# Mutating a nanobody against a Rhodococcus MepB family protein

The target is a MepB family protein from Rhodococcus sp. KBS0724, possibly a single domain of it.

Target sequence: MSSSLPMNADGCTWSTPIPEPEGTVYRRAKTTPTKLGQFVTLWQRSDAGPIRPFDVSDGVELFVVEVYNEEQLGHFIFPVDALVRRGVVSTDFAGGKRAIRVYPPWVTPTSAQALKTQSWQLEFFRPTLCN

Starting nanobody, numbered sequentially along the chain: QVQLQESGGGLVQAGGSLRLSCAASGSISSLNSTDWDRQAPGKQRELVATIFVFGLILYADSVKGRFTISRDNAKNTVYLQMNSLKPEDTAVYYCNAFEITGSGKAEQYWGQGTQVTVSS

The predicted pose of the binder on its target:
Amino acid sequence: MSSSLPMNADGCTWSTPIPEPEGTVYRRAKTTPTKLGQFVTLWQRSDAGPIRPFDVSDGVELFVVEVYNEEQLGHFIFPVDALVRRGVVSTDFAGGKRAIRVYPPWVTPTSAQALKTQSWQLEFFRPTLCN
Amino acid sequence: QVQLQESGGGLVQAGGSLRLSCAASGSISSLNSTDWDRQAPGKQRELVATIFVFGLILYADSVKGRFTISRDNAKNTVYLQMNSLKPEDTAVYYCNAFEITGSGKAEQYWGQGTQVTVSS
């Protein structure tokens, strides 16, 4: 996959990553060839073997999703309750999603569903500053 | 369009305290996050603390327990209370903020900076 962001390639150095307090799950999203935005997996392996979505009982407080393109870097900082409200994190192991698509501000989705998804996701977006 | 102005810097002895202010020309409740960064001479700018519109607060490890970020929406001001200051805290402190505009664009706003000097 694309490696780390450029360092000083365009006359800047990316700033230090955001702090990750205890109870944080960190994921780096991936660009996929046919869809706008980026893809990120948000699953755990269950004791029985199959993967499952994260559940409230897993004790995660923040989900940090790194997003990027060739020129920009940022993070979505999702509190667990925001992802519960959107059906991403399950409650009592019901519902949830094993993966989501995230839409950073530099993406312009064309479908109504993607625009609605981007709208709520951007409330939790933080750009990474170029030093 | 938001303008930010820092104040409250100065010279202080090690162990002392300062409170920095970042006053915004518009409502800070429309900003997705507001940060304090610092830059010492010859060093890269580093994040010190951030406060998100949804209430999350994060600190760099180097300042945890000593610095407190807060905001006052009525005054459109974000504060950085700096206690137990050390000479290595000497830097220009910048506030910056981020918002998603009505057009969906990410906009970044920076203040001019305020000097903090901690003498031993």
């Amino acid at each position: 996959m694309s490696s780390s962001l450029p360092m000083n390639a365009d006359g800047c150095t990316w700033s230090t990553p955001i702090p990750e307090p205890e109870g944080t799950v960190y994921r780096r999203a991936k660009t996929t060839p046919t869809k706008l935005g980026q893809f990120v997996t948000l699953w755990q392996r269950s004791d029985a073997g199959p993967i499952r979505p994260f559940d409230v009982s897993d004790g995660v407080e923040l989900f940090v999703v790194e997003v990027y393109n060739e020129e920009q870097l940022g993070h979505f900082i999702f509190p667990v309750d925001a992802l519960v409200r959107r059906g991403v994190v399950s409650t009592d192991f019901a519902g949830g999603k094993r993966a989501i698509r995230v839409y950073p501000p530099w993406v312009t989705p064309t479908s109504a569903q993607a625009l609605k998804t981007q709208s709520w996701q951007l409330e939790f977006f933080r750009p990474t500053l170029c030093n | 369009q938001v303008q930010l102005q820092e104040s409250g810097g100065g010279l202080v002895q090690a162990g002392g305290s300062l409170r920095l202010s970042c006053a915004a020309s518009g409502s800070i409740s429309s900003l997705n996050s507001t940060d304090w960064d610092r830059q010492a001479p010859g060093k890269q700018r580093e994040l010190v603390a951030t406060i998100f519109v949804f209430g999350l607060i994060l600190y760099a490890d180097s300042v945890k327990g000593r610095f407190t970020i807060s905001r006052d929406n009525a005054k459109n001001t974000v504060y950085l209370q700096m206690n137990s200051l050390k000479p290595e805290d000497t830097a220009v402190y910048y506030c910056n903020a981020f918002e998603i505009t009505g057009s969906g664009k990410a906009e970044q706003y920076w203040g001019q900076g305020t000097q903090v000097t901690v003498s031993s």

All structures and changes in binding described here are computed, and none has been confirmed by measurement.

## N32W in CDR1

For binding to the target, N32W is predicted to be detrimental. The binder's N32 hydrogen bonds to the backbone of target L122, in a helix, whereas tryptophan finds no steady contact. The pose shifts, and the binder loses packing from F54 to target P79, L58 to target P21, and F98 to target F125. A small amide can probably reach a backbone group that a bulky indole cannot. The starting sequence remains the template, the best design so far.

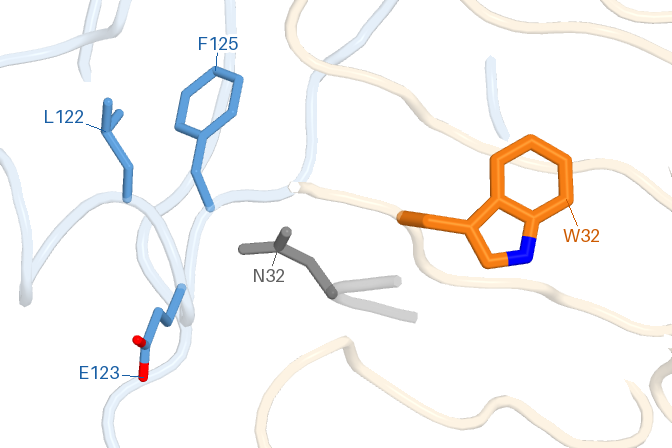
N32W near target L122, E123 and F125, with the old side chain in gray, the new one in orange and target residues in blue. In every panel, a dashed line is a polar contact in that particular model; only those that persist from model to model count as bonds in the text.

## L58G in CDR2

Next to the template, the L58G mutant is predicted to bind the target worse. The binder's L58 rests against target loop residues P19 and P21, whose rings offer a nonpolar surface. The mutant yields no reliable pose, so its contacts cannot be read. Glycine plausibly costs that packing and loosens the backbone as well. Leucine stays.

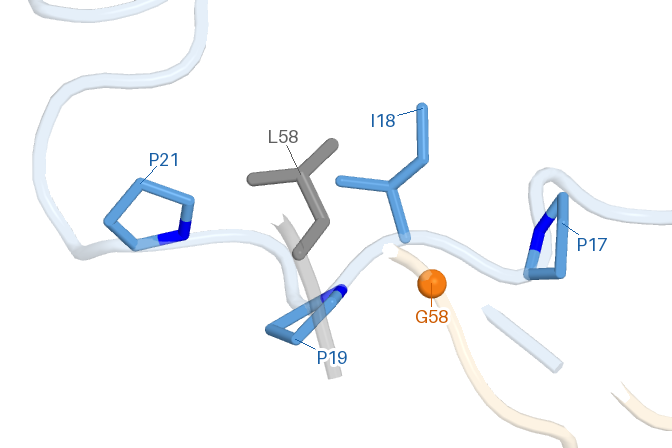
L58G beside target P17, I18, P19 and P21.

## F54P in CDR2

Following F54P, the target is expected to be bound better than by the template. The binder's F54 lies against target P79 and F124, while proline lies against helical E123 and F124. The pose shifts: binder F52 gains target F124, and binder L56 trades target L62 for I77 and P79. Contacts from binder L58 to target P21 and binder W110 to target L129 disappear.

A compact, rigid proline may shape CDR2 so that its neighbors settle onto the target's hydrophobic patch. F54P joins the template.

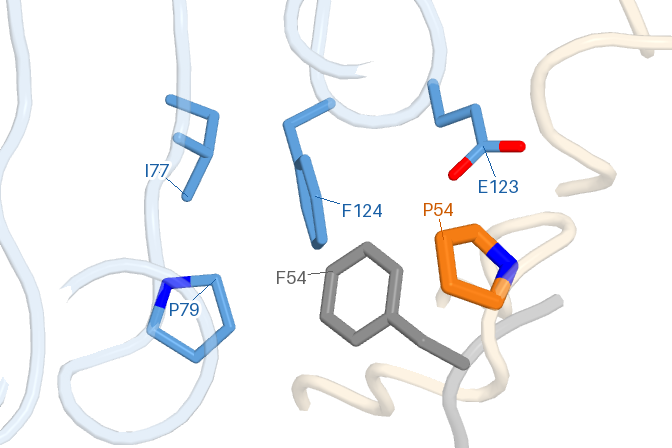
F54P with target I77, P79, E123 and F124.

## L58Y in CDR2

Calculations indicate that L58Y strongly disfavors complex formation. The binder's L58 now packs against target P19, and tyrosine reaches both I18 and P19. However, the pose moves and binder framework residue L47 loses target P19. The larger ring may be accommodated only at the expense of the surrounding fit. The template keeps L58.

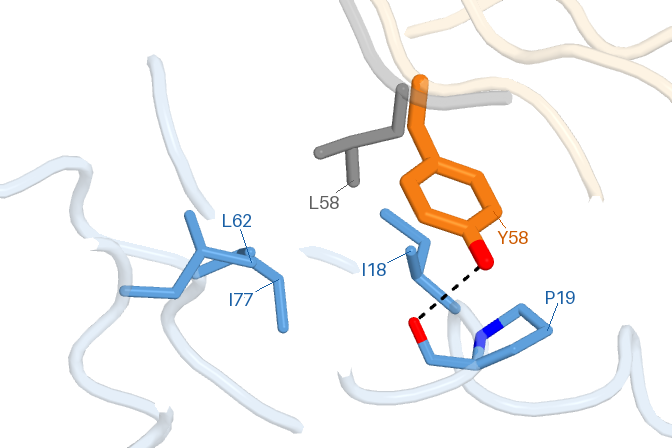
L58Y among target I18, P19, L62 and I77.

## I100K in CDR3

I100K is predicted to hurt binding greatly. The binder's I100 sits against target P105 and F125, and lysine leaves both for L122. In the shifted pose, binder D35 packs against target R126, binder D37 forms a salt bridge with it, and binder F52 reaches target F125. Binder L47 loses target T16, and binder F98 loses target R126.

Even a new salt bridge does not compensate. The likely reason is that a flexible, charged side chain is a poor partner for proline and phenylalanine rings. I100 is retained.

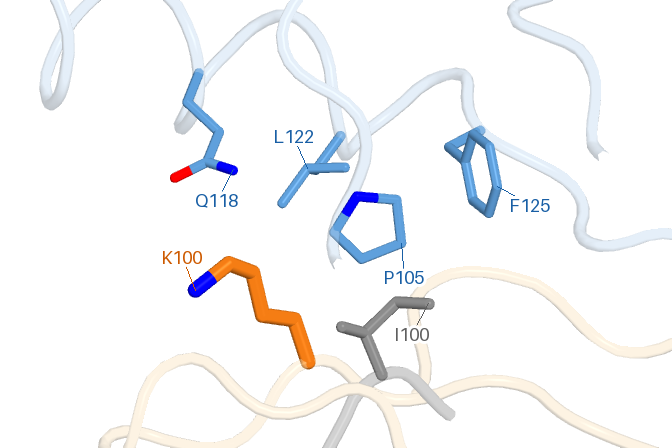
I100K near target P105, Q118, L122 and F125.

## Q108P in CDR3

As a result of Q108P, predicted affinity is neither gained nor lost. Glutamine and proline at this binder position both lean on target loop residue L129. A few nonpolar carbons seem sufficient for that contact, and the amide appears dispensable. The template is unchanged.

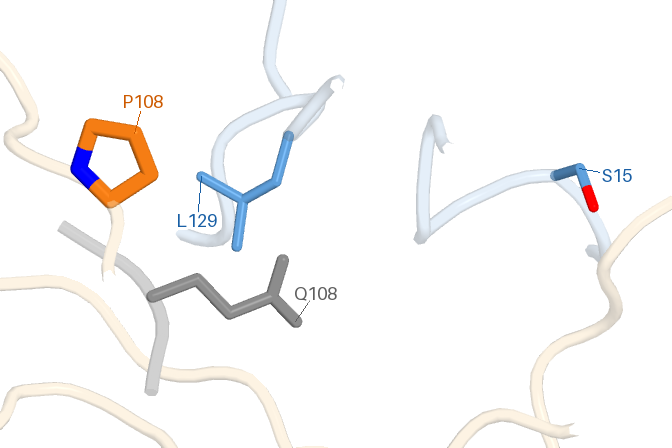
Q108P beside target S15 and L129.

## V53R in CDR2

For binding to the target, V53R is computed to be beneficial. The binder's V53 has no lasting target contact, but arginine forms a salt bridge with target E123. Its length and positive charge suit a carboxylate that the short, nonpolar valine leaves unused. This pairing probably outweighs the loss of packing between binder L47 and target P19. The template now carries F54P and V53R.

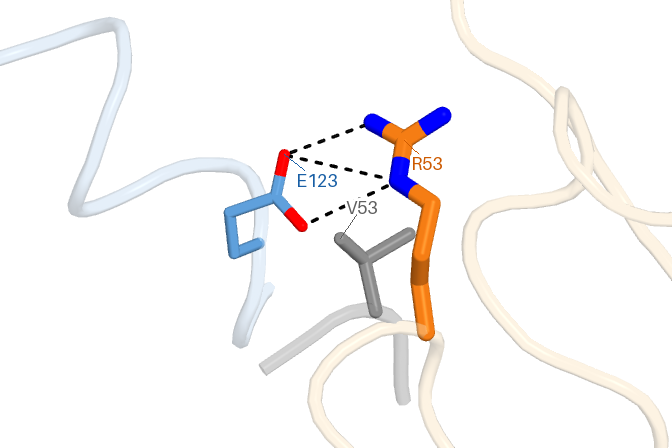
V53R with target E123.

## T50W in CDR2

Next to the template, the T50W mutant is predicted to bind far worse. The binder's T50 hydrogen bonds to target R126, on a strand. Tryptophan replaces that bond with packing against target P19, I77 and R126, while the pose shifts and binder L58 loses target I18. Touching more residues need not mean fitting better, and the indole may simply be too large here. T50 stays.

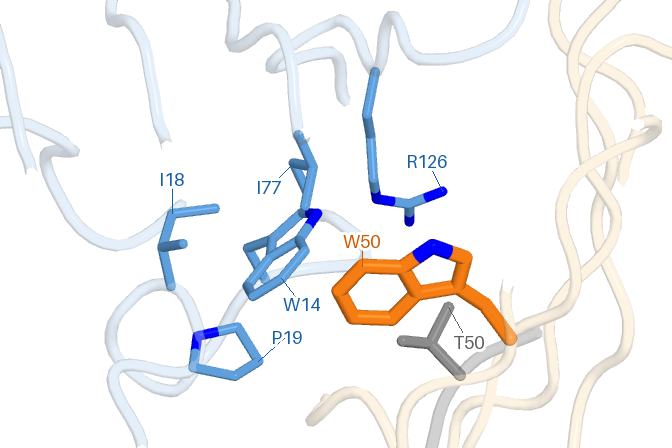
T50W among target W14, I18, P19, I77 and R126.

## Q108Y in CDR3

Following Q108Y, the target should be bound about as well as by the template, according to the prediction. In the current template, binder Q108 packs against target T13 and hydrogen bonds to both its side chain and its backbone. Tyrosine packs against target L129 instead. The pose shifts, with binder L58 exchanging target I18 for P19 and I77.

As with proline, removing the amide has little effect, suggesting that this position has interchangeable ways to meet the target's loops. Q108 is kept.

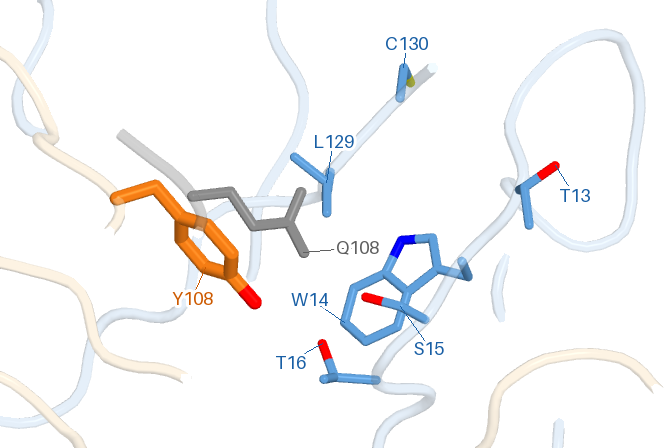
Q108Y near target T13, W14, S15, T16, L129 and C130.

## L58Y on the F54P, V53R template

Calculations indicate that L58Y strongly disfavors the complex in this background too. Binder L58 contacts target I18 here, whereas tyrosine contacts P19. The salt bridge between binder R53 and target E123 also disappears, which suggests that a poor fit at position 58 can disturb other parts of CDR2. The mutation is discarded.

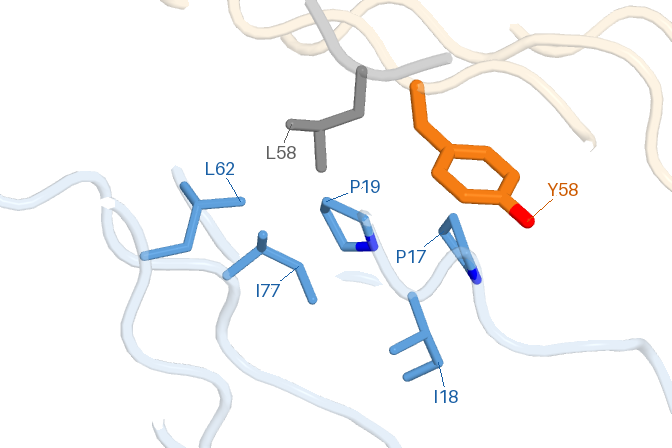
L58Y with target P17, I18, P19, L62 and I77.

## A106L in CDR3

A106L is predicted to help binding. The binder's A106 makes no consistent contact, while leucine reaches target P105, F125 and P127, with a shift in pose. Binder F98 and I100 already use this group of nonpolar rings. Leucine probably extends their hydrophobic cluster over surface that alanine is too short to cover. A106L joins F54P and V53R in the template.

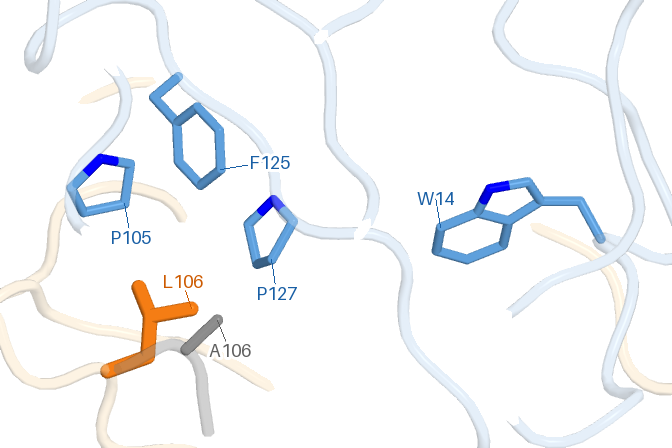
A106L beside target W14, P105, F125 and P127.

## P54F in CDR2

As a result of P54F, which restores the starting residue, much predicted affinity is lost. Phenylalanine keeps proline's contacts with target E123 and F124 and adds P79. Its neighbors, however, give ground: binder F52 loses target F124, and binder L56 trades target P79 for L62. Binder I100 also loses target F125.

This undoes much of the rearrangement seen with F54P, supporting the inference that proline works by positioning the residues around it. P54 remains.

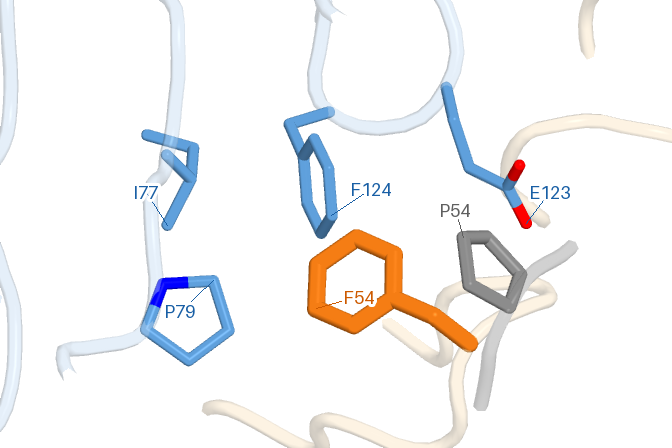
P54F with target I77, P79, E123 and F124.

## L58Y on the F54P, V53R, A106L template

For binding to the target, L58Y is again predicted to be highly detrimental. Binder L58 now only grazes target P19, L62 and I77. Tyrosine packs against P19, but binder L56 loses target I77, I100 loses target F125, and L106 loses target P127.

Tyrosine has fared badly in each background, and glycine also fared worse than leucine. A medium-sized side chain seems to suit this space even when its own contacts are light. L58 stays.

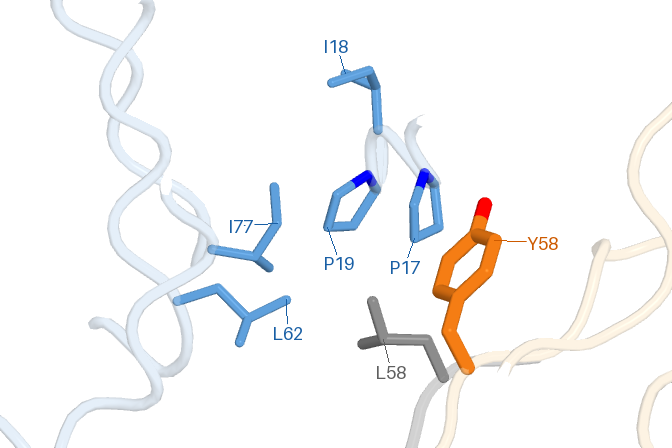
L58Y near target P17, I18, P19, L62 and I77.

## T50W on the F54P, V53R, A106L template

Next to the template, this T50W mutant is modelled as binding far worse. Binder T50 only brushes target R126 here, while tryptophan presses against target I18, P19, I77 and R126. Binder L47 loses target R126, and binder I100 loses target F125. With no hydrogen bond to sacrifice this time, bulk is the likelier explanation for both T50W results. The template keeps threonine.

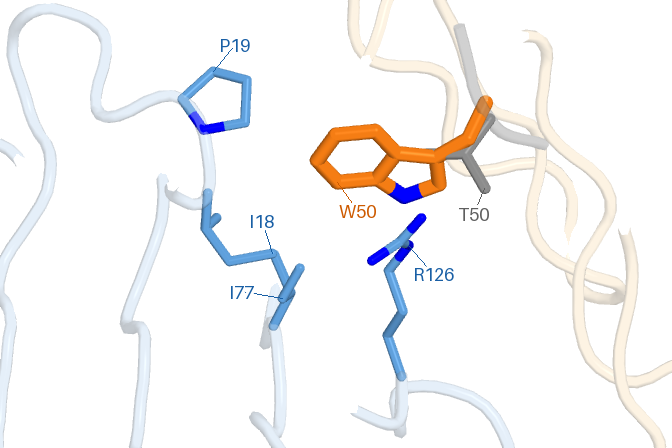
T50W among target I18, P19, I77 and R126.

## F98S in CDR3

Following F98S, the target is expected to be bound much more weakly than by the template. The binder's F98 spans target strand residues F125, R126 and P127, and serine retains only P127. Binder I100 loses target F125 too. New packing from binder L58 to target I77 and binder N96 to target L129 does not make up the difference. The broad aromatic ring probably anchors the CDR3 cluster in a way that a small polar group cannot. F98 is retained.

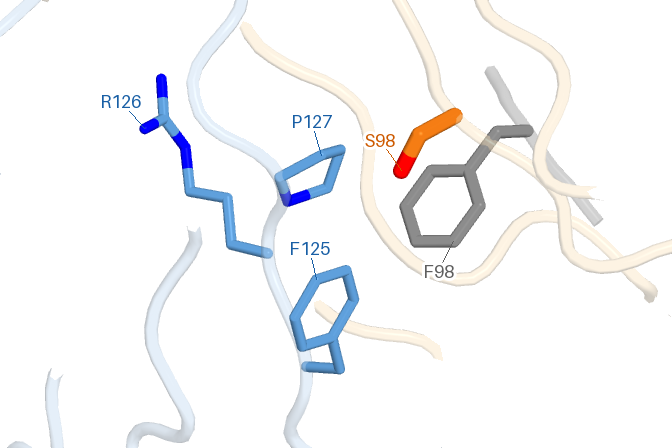
F98S against target F125, R126 and P127.

## G104L in CDR3

Calculations indicate that G104L is roughly neutral toward complex formation. Binder G104 skims target P105, and leucine packs against it. The pose shifts, and binder L47 loses target R126. The added contact may be offset by that loss, or may offer little because binder I100 and L106 already cover target P105. Glycine stays.

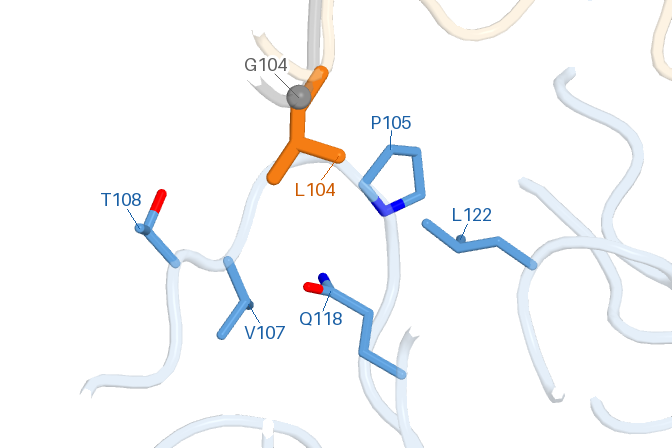
G104L near target P105, V107, T108, Q118 and L122.

## T50I in CDR2

T50I is predicted neither to help nor to hurt binding. Isoleucine turns the binder's faint contact with target R126 into packing. In the shifted pose, binder L47 loses target R126 and binder Q108 loses target L129. Isoleucine is branched like threonine and only modestly larger, so its tolerance suggests that size matters more here than a hydroxyl group. The template is unchanged.

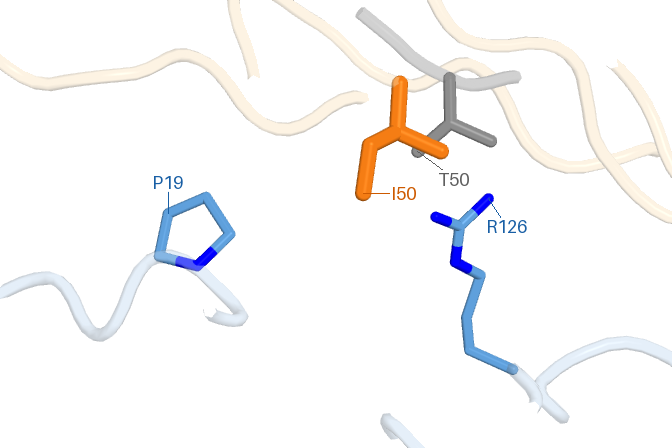
T50I with target P19 and R126.

## Y59Q in CDR2

As a result of Y59Q, predicted affinity is essentially unchanged. Tyrosine and glutamine at this binder position both make only marginal contact with target P19, so the side chain probably contributes little. Binder L47 loses target R126, apparently at little cost. Y59 is kept.

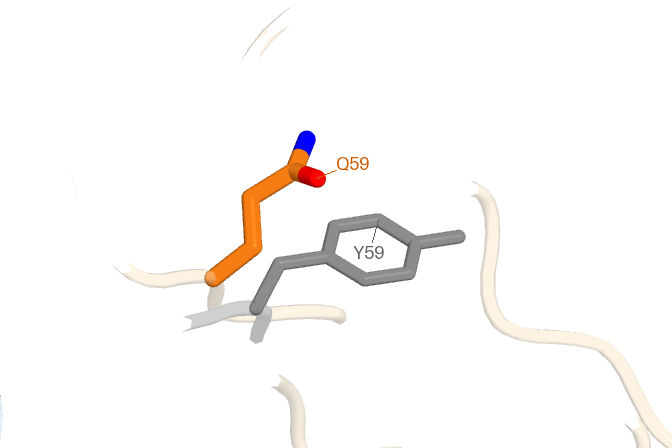
Close-up of Y59Q, with no target residue near enough to be drawn.

## What the predictions favor against this target

The best design carries V53R, F54P and A106L. It is predicted to bind far better than the starting nanobody, and its interface is modelled with confidence.

Final sequence: QVQLQESGGGLVQAGGSLRLSCAASGSISSLNSTDWDRQAPGKQRELVATIFRPGLILYADSVKGRFTISRDNAKNTVYLQMNSLKPEDTAVYYCNAFEITGSGKLEQYWGQGTQVTVSS

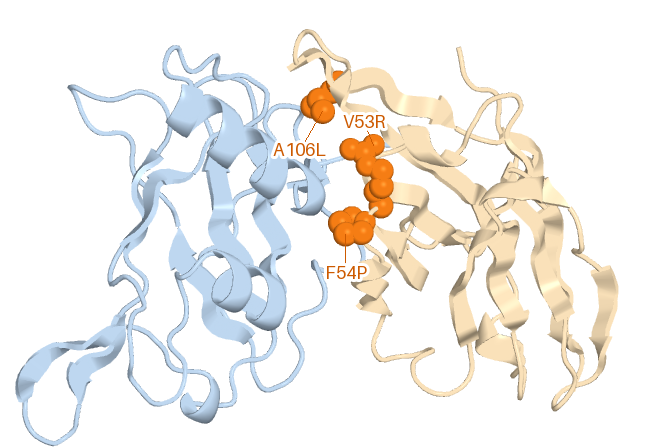
The whole final complex, with the target in pale blue, the binder in pale orange and side chains that differ from the start as orange spheres.

The predictions favor a binder that covers target residues L122 through P127 and the nonpolar surfaces beside them. In CDR3, aromatic F98 and aliphatic I100 and L106 together cover target P105, F125 and P127. In CDR2, they favor proline at 54, which appears to seat binder F52 and L56 on target I77, P79 and F124, and a long, positive side chain at 53 to pair with target E123.

Two polar contacts from CDR1 persist: binder N32 bonds to the backbone of target L122, and binder D35 forms a salt bridge with target R126, although position 35 was never varied. Near target P19, the predictions favor moderate size, with threonine or isoleucine at binder position 50 and leucine at 58. Binder positions 59, 104 and 108 tolerate the substitutions tried without predicted gain.

The changes to avoid are bulky aromatics at binder positions 32, 50, 54 and 58, glycine at 58, and charged or small polar replacements in the CDR3 cluster, such as I100K and F98S. Added contacts are favored where they take up unused target surface while leaving the main hydrophobic clusters seated.